The target is a DUF86 domain-containing protein from Actinomycetota.

Target sequence: MTASRDDRLRRRLRDLQRFADDAAYTVELGAAAYLEDSSYGRVLRNNGRHIVVQVATVVEKLPPEFKAEYPDVDWVAIGRMRNLIAHHYDNVDDRLVFAALQRRIPALIERLFRDNGAS

Starting antibody Fv, with heavy (HC) and light (LC) chains each numbered sequentially: VH: QVQLVQSGAEVKKPGASVKVSCKASGYTYTSHKVNWMRQAPGQGLEWMGWISRIFLKTTYADKFQGRVTFTLDTSISTAYMELSRLRSDDTAVYYCARRTVKEGEKTGNGLIWGQGTLVTVSS VL: DVVMTQSPLSLPVTLGQPASISCRSSQSLVLSRGINYLHWYLQKPGQSPQLLIYLASNRASGVPDRFSGSGSGTDFTLKISRVEAEDVGVYYCMQTANRPYTFGQGTKLEIK

The two are predicted to dock like this:
Amino acid sequence: MTASRDDRLRRRLRDLQRFADDAAYTVELGAAAYLEDSSYGRVLRNNGRHIVVQVATVVEKLPPEFKAEYPDVDWVAIGRMRNLIAHHYDNVDDRLVFAALQRRIPALIERLFRDNGAS
Amino acid sequence: QVQLVQSGAEVKKPGASVKVSCKASGYTYTSHKVNWMRQAPGQGLEWMGWISRIFLKTTYADKFQGRVTFTLDTSISTAYMELSRLRSDDTAVYYCARRTVKEGEKTGNGLIWGQGTLVTVSS
Amino acid sequence: DVVMTQSPLSLPVTLGQPASISCRSSQSLVLSRGINYLHWYLQKPGQSPQLLIYLASNRASGVPDRFSGSGSGTDFTLKISRVEAEDVGVYYCMQTANRPYTFGQGTKLEIK
Repeated sequence: MTASRDDRLRRRLRDLQRFADDAAYTVELGAAAYLEDSSYGRVLRNNGRHIVVQVATVVEKLPPEFKAEYPDVDWVAIGRMRNLIAHHYDNVDDRLVFAALQRRIPALIERLFRDNGAS
Repeated sequence: QVQLVQSGAEVKKPGASVKVSCKASGYTYTSHKVNWMRQAPGQGLEWMGWISRIFLKTTYADKFQGRVTFTLDTSISTAYMELSRLRSDDTAVYYCARRTVKEGEKTGNGLIWGQGTLVTVSS
Repeated sequence: DVVMTQSPLSLPVTLGQPASISCRSSQSLVLSRGINYLHWYLQKPGQSPQLLIYLASNRASGVPDRFSGSGSGTDFTLKISRVEAEDVGVYYCMQTANRPYTFGQGTKLEIK
């Protein structure tokens, strides 16, 4: 039972690390490119929105007992990122999405992996 | 309720190695980290490091880096601490400890400690 | 490393009287959102440490309400409103905000 629970948690943490790596790569391409009125900018923005949804979805699946170990993490704010994007796709503020990729997502992963030893 | 049961006392000569075991028994929600501490006779507590069972990542306090190794055997719920090249000032009680989180709590608890293992290093 | 300084190191107390122990850290123990990663342990004679207070002010399960913790940032206090004979031992503060995790020197509480 413990091994199965640990395996699911490992998978979710690996997914979060991969999404944070994708976020870092997207941010490295730059805000100007990300917000550009072009096909290239649209691809980057679609990717950034997807990353935010993926992170929020995995966080929702994390066990409550695991989240309780990290009271300094704003779990509510992370969940709300998905709801904003999922419900208001046409009205998404992509500057806010870029800010989440740049700051919120990397901070979450750094905090979680600080205690679990990845990075 | 989790209990951490450690292996028995050991007497070692300088230059030898010691391996202390820590077996978790009982049921509760526990952190994936196993911490190791020690306490020399009449002295305070000292953190040696931890191992995370998620990715088997280890963190060693600088003082012990290169002499200590933490391992896990998840099949028997047992953690190990091995300290090599023992010196007389390694004489101490060695403790394992894990965080617990009660079901339904929004914040974690501090550590629950094993009973301790006296390691005596003498000629 | 975060240095944890306890005061006093020796605390003789008359049975039934209050006691207070101070713990000061060389760095803030807040990671974010005001959460202080400071814990108090009691090591009774011949026993391993047992948790009293976690995250500065939360009593662990089974700990009597005469124990309370307070403080934030770098200054923390453990109070015992009415000392009982079973409270004898060494009290340690421990920080888990920054690695390496570090302890105060200990405060030996004795009944005088």

Every structure and binding outcome here comes from computation, not experiment.

Step 1 substitutes R to L at HC position 99 and K to F at HC position 106. The arginine forms a salt bridge with target E69, and the lysine has no stable partner. Keep or toss, binding-wise?

Prediction: Keep; modelled binding improves, and this becomes the current lead. HC L99 rests against target A68 and E69, while HC F106 meets P64 and makes a backbone hydrogen bond with A68. This patch may favor packing over charge pairing, though neither substitution can be credited alone.

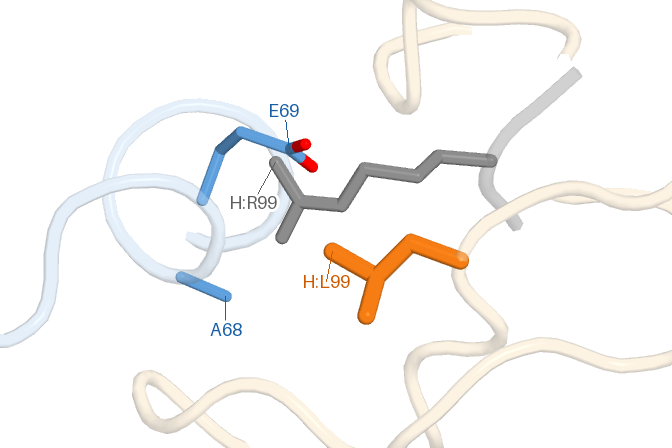
R to L at HC 99 beside target A68 and E69, with the old side chain gray, the new orange and target residues blue. Each close-up shows one of several predicted models, with close polar atoms joined by dashes; the discussion ignores those that don't recur across predictions.

Step 2 substitutes K to I at HC position 33 and F to M at HC position 106. The lysine grazes target E69, and the phenylalanine contacts P64 and A68. Could this weaken the interaction?

Prediction: Unlikely; it should stay similar, and the lead stands. HC I33 finds no lasting contact, while HC M106 lies against target A68 and P71, perhaps trading one small contact patch for another.

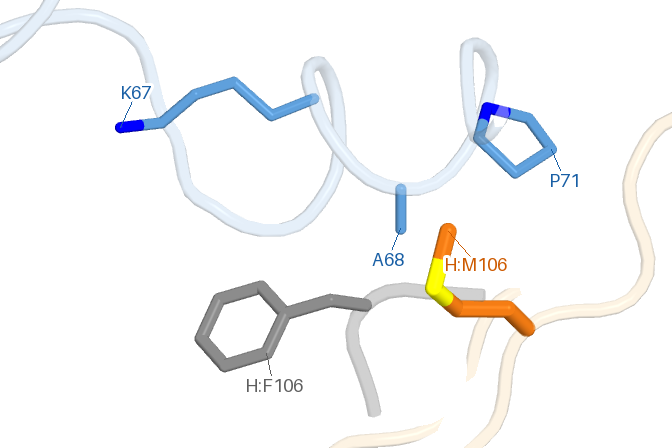
F to M at HC 106 near target K67, A68 and P71, with the old binder overlaid on the new pose.

Step 3 substitutes R to Y at HC position 53 and L to G at LC position 31. The arginine pairs with target D6 and has a backbone hydrogen bond to R10; the leucine touches D72. Should this variant bind worse than the current lead?

Prediction: Yes, it is expected to, so it is dropped. The R10 bond survives, but tyrosine loses the D6 salt bridge and glycine leaves D72. Either loss could be responsible.

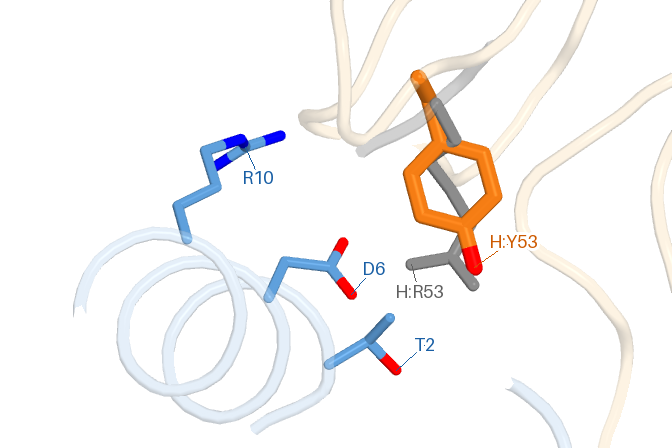
R to Y at HC 53, with target T2, D6 and R10.

Step 4 substitutes L to Y at HC position 99 and F to W at HC position 106. The leucine contacts target A68 and E69, the phenylalanine P64 and A68. Would this make the binder better?

Prediction: Probably not; it looks unchanged, and the lead stays. The pose shifts, yet HC Y99 still meets target A68 and E69, and HC W106 meets P64. Larger rings seem to fit without adding anything.

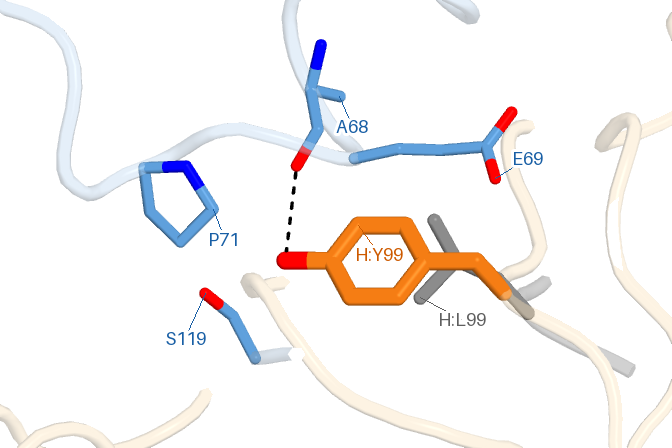
L to Y at HC 99, with target A68, E69, P71 and S119.

Step 5 substitutes W to R at HC position 50, where the ring lies against target D115 and N116. Keep or toss?

Prediction: Either. Computed binding is about the same, and the tryptophan stays. Arginine hydrogen-bonds to the backbone of target D115 in a shifted pose, where contacts gained may offset those lost.

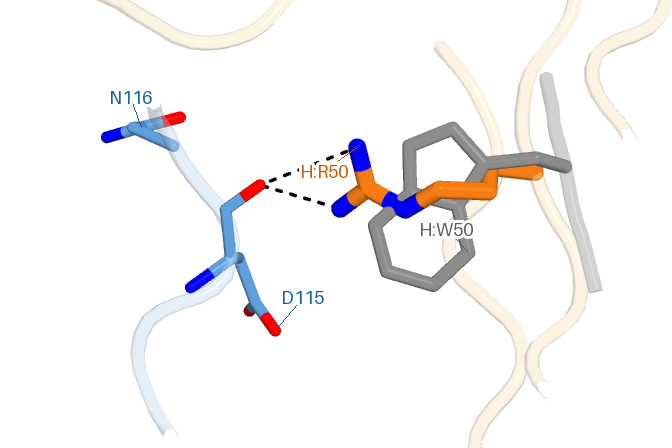
W to R at HC 50, with target D115 and N116.

Step 6 substitutes R to Y at HC position 53 and G to I at HC position 108. The arginine engages target D6 and R10, while the glycine only brushes A68. Could this weaken the interaction?

Prediction: Yes, it likely does, and neither is kept. HC Y53 retains only the backbone bond to target R10, and HC I108 has no steady partner. Both pairs containing this tyrosine fare worse, which suggests the D6 salt bridge matters, although neither isolates it.

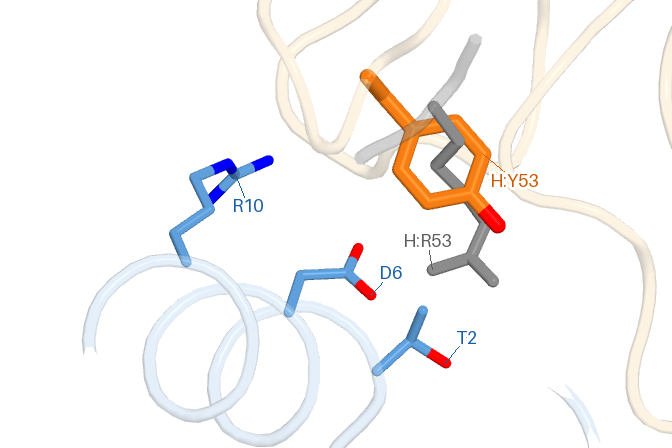
R to Y at HC 53, near target T2, D6 and R10.

Step 7 substitutes Y to F at LC position 37. The tyrosine sits against target P71 and D72 and hydrogen-bonds to D72 and R111. Should we expect worse binding than with the current lead?

Prediction: No, it should bind better, and it becomes the current lead. Phenylalanine keeps the ring contacts without either hydrogen bond, and LC R33 gains packing against target V73. Burying a hydroxyl means stripping away its water, and these bonds may not repay that cost.

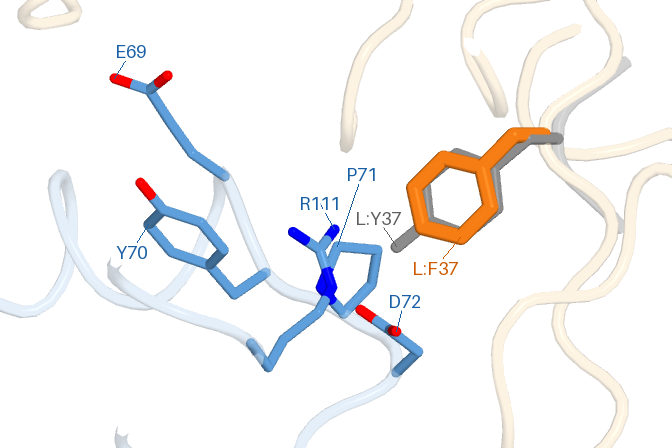
Y to F at LC 37, with target P71, D72 and R111.

Step 8 substitutes L to R at LC position 31, whose leucine now leans on target R114. Would this make the binder better?

Prediction: Probably not; it looks worse, so leucine stays. The new arginine lies close to target R111 and R114, and repulsion among positive charges is the likely cause.

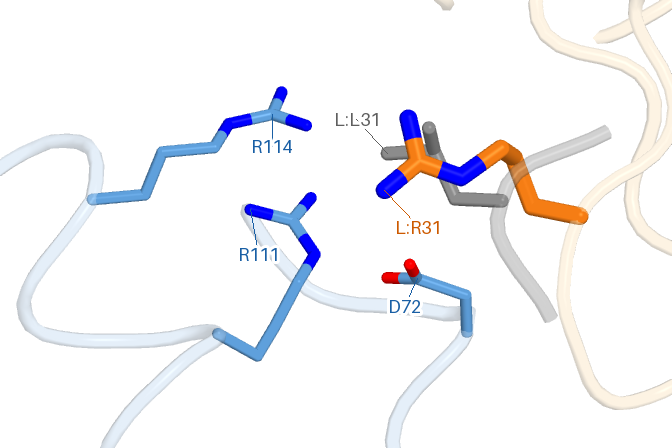
L to R at LC 31, with target D72, R111 and R114.

Step 9 substitutes T to L at HC position 30 and F to A at HC position 106. The threonine has no regular contact, and in the current lead the phenylalanine only skims target A68 and P71. Keep or toss?

Prediction: Either. Modelled binding is essentially unaffected, and the lead stands. HC L30 just reaches target E65, and HC A106 holds no contact. Both positions appear peripheral.

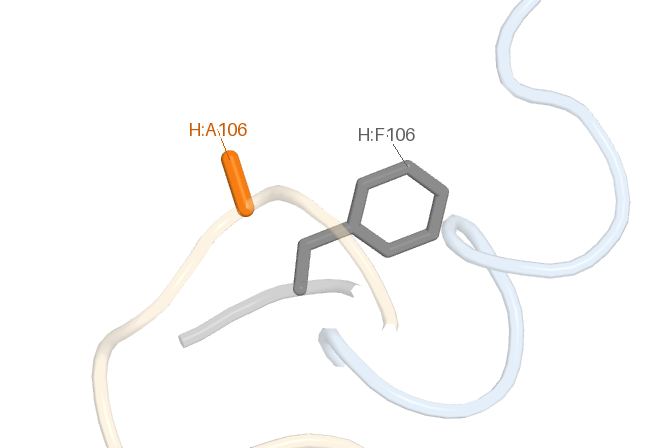
F to A at HC 106, with the old binder overlaid on the new pose and no target residue near enough to draw.

Step 10 substitutes R to K at LC position 33 and F to Y at LC position 37. The arginine lies along target V73 and D74, bonding to the V73 backbone and forming a salt bridge with D74. The phenylalanine covers P71 and D72. Could this weaken the interaction?

Prediction: Yes, it likely weakens it greatly, and the pair is dropped. LC K33 touches target D72 and D74 and bonds to the P71 backbone, but makes no salt bridge. LC Y37 regains its hydrogen bonds, while LC S32 loses one to target D72 and LC N98 one to R114. Undoing step 7 probably explains part of the fall, and lysine may add to it by lacking arginine's reach and broad bonding group.

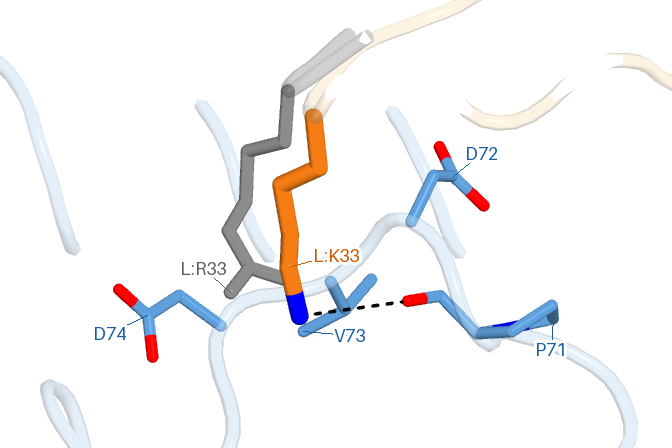
R to K at LC 33, with target P71, D72, V73 and D74.

Step 11 substitutes R to L at LC position 33 and I to T at LC position 35. The arginine holds target V73 and D74, and the isoleucine rests on P71 and D72. Should this variant bind worse than the current lead?

Prediction: Yes, weaker binding is expected, so it is set aside. LC L33 contacts target A107 instead, LC T35 keeps only D72, and LC S32 loses its bonds to D72. A looser hold on this target loop is a plausible cause, through either substitution or both.

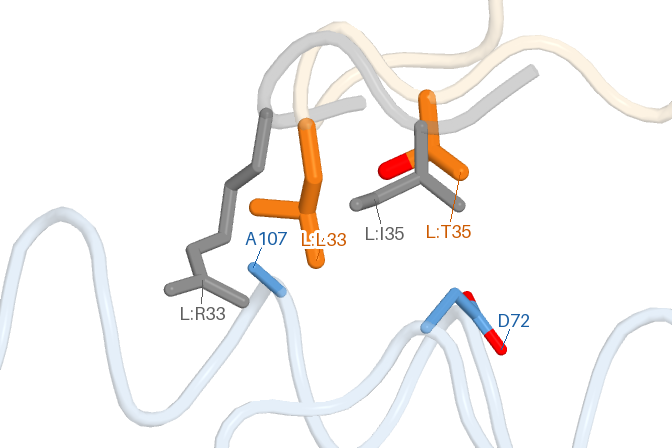
R to L at LC 33 and I to T at LC 35 near target D72 and A107, with the old binder overlaid on the new pose.

Step 12 substitutes F to L at HC position 55 and L to W at LC position 55. The phenylalanine nestles among target L13, F66 and F113, and the leucine touches P71. Would this make the binder better?

Prediction: Probably not; it looks worse, and the lead stays. The pose shifts, with HC L55 reaching only target F113 and LC W55 still on P71. Leucine may underfill the hydrophobic patch, though the bulky tryptophan could also contribute.

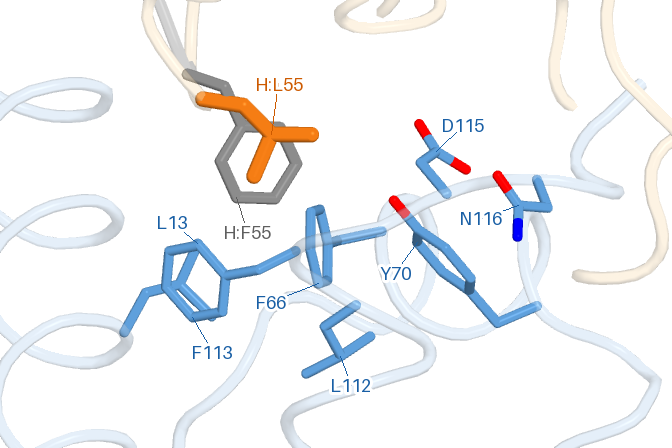
F to L at HC 55, with target residues including L13, F66 and F113.

Step 13 substitutes H to V at HC position 32. The histidine contacts target F66 and E69 and hydrogen-bonds to Y70. Keep or toss?

Prediction: Toss; computed binding worsens. Valine keeps target F66 and has a backbone bond to E69, but the Y70 bond disappears, and LC R33 lets go of V73. The site seems to want a side chain that both packs and hydrogen-bonds.

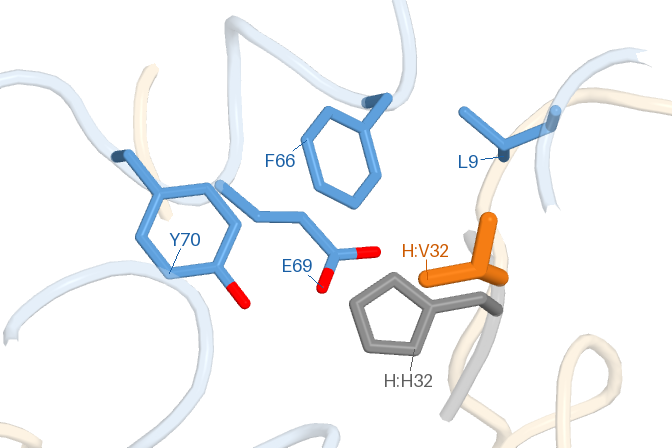
H to V at HC 32, with target L9, F66, E69 and Y70.

Step 14 substitutes F to A at HC position 106 alone, where the ring lightly touches target A68 and P71. Could this weaken the interaction?

Prediction: Unlikely; it should stay similar, and the lead keeps phenylalanine. Alanine merely grazes target A68. The ring appears dispensable in this lead, hinting, without proof, that HC position 99 matters more in step 1.

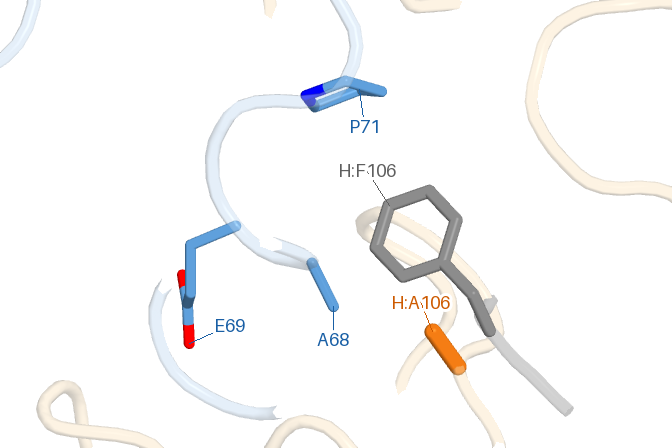
F to A at HC 106, with target A68, E69 and P71.

Step 15 substitutes K to Q at HC position 57, where the lysine lies against target N116. Should this bind worse than the current lead?

Prediction: No, about the same binding is expected, and lysine stays. Glutamine contacts target N116 and G117, so positive charge seems unnecessary here.

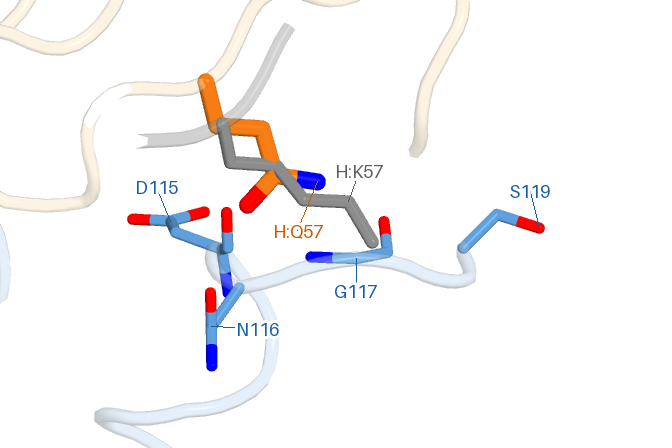
K to Q at HC 57, with target D115, N116, G117 and S119.

Step 16 substitutes H to S at HC position 32 and R to N at LC position 33. The histidine engages target F66, E69 and Y70, the arginine V73 and D74. Would this make the binder better?

Prediction: Probably not; it looks worse, and neither is kept. HC S32 hydrogen-bonds to target E69 but gives up F66 and Y70, while LC N33 touches only D72. Both side chains may be too short for the original contacts, and their effects cannot be separated.

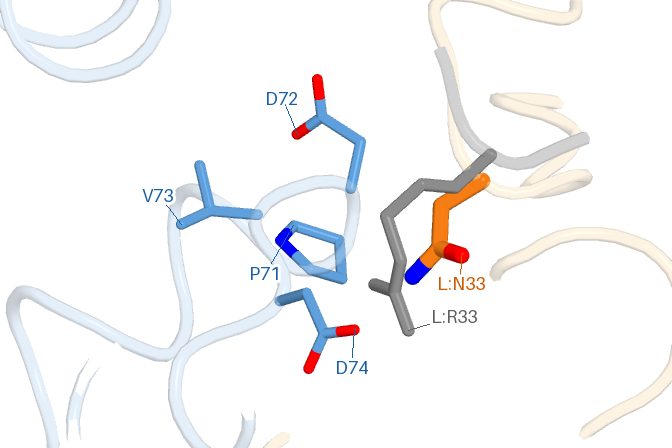
R to N at LC 33, with target P71, D72, V73 and D74.

The best design overall is the lead from step 7, carrying R to L at HC position 99, K to F at HC position 106 and Y to F at LC position 37. It is predicted to bind better than the start, with moderate confidence in the modelled interface.

Final sequence: VH: QVQLVQSGAEVKKPGASVKVSCKASGYTYTSHKVNWMRQAPGQGLEWMGWISRIFLKTTYADKFQGRVTFTLDTSISTAYMELSRLRSDDTAVYYCARLTVKEGEFTGNGLIWGQGTLVTVSS VL: DVVMTQSPLSLPVTLGQPASISCRSSQSLVLSRGINFLHWYLQKPGQSPQLLIYLASNRASGVPDRFSGSGSGTDFTLKISRVEAEDVGVYYCMQTANRPYTFGQGTKLEIK

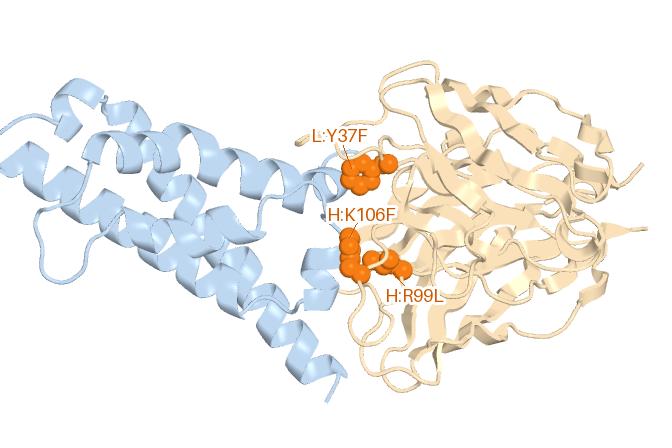
The whole final complex, with the target pale blue, the binder pale orange and side chains that differ from the start as orange spheres.

What, then, does this target want from a binder? Along its helices, the predictions favor arginine at HC 53 for target D6, an aromatic ring at HC 55 for L13, F66 and F113, histidine at HC 32 for F66 and nearby Y70, and leucine or tyrosine at HC 99 over A68 and E69. At the target loop from P71 to D74, they favor arginine at LC 33 for the salt bridge, with nonpolar isoleucine at LC 35 and phenylalanine at LC 37. Of these preferences, only those at HC 32 and LC 37 rest on single substitutions; the others are inferred from pairs.

The predictions argue against positive charge at LC 31 beside target R111 and R114, a hydroxyl on the LC 37 ring, and smaller side chains at HC 32, HC 55 or LC 33. HC positions 30, 33, 50, 57 and 106 accept the alternatives tried with little computed change, although HC K33 pairs with target D115 in the final model and is not retested there.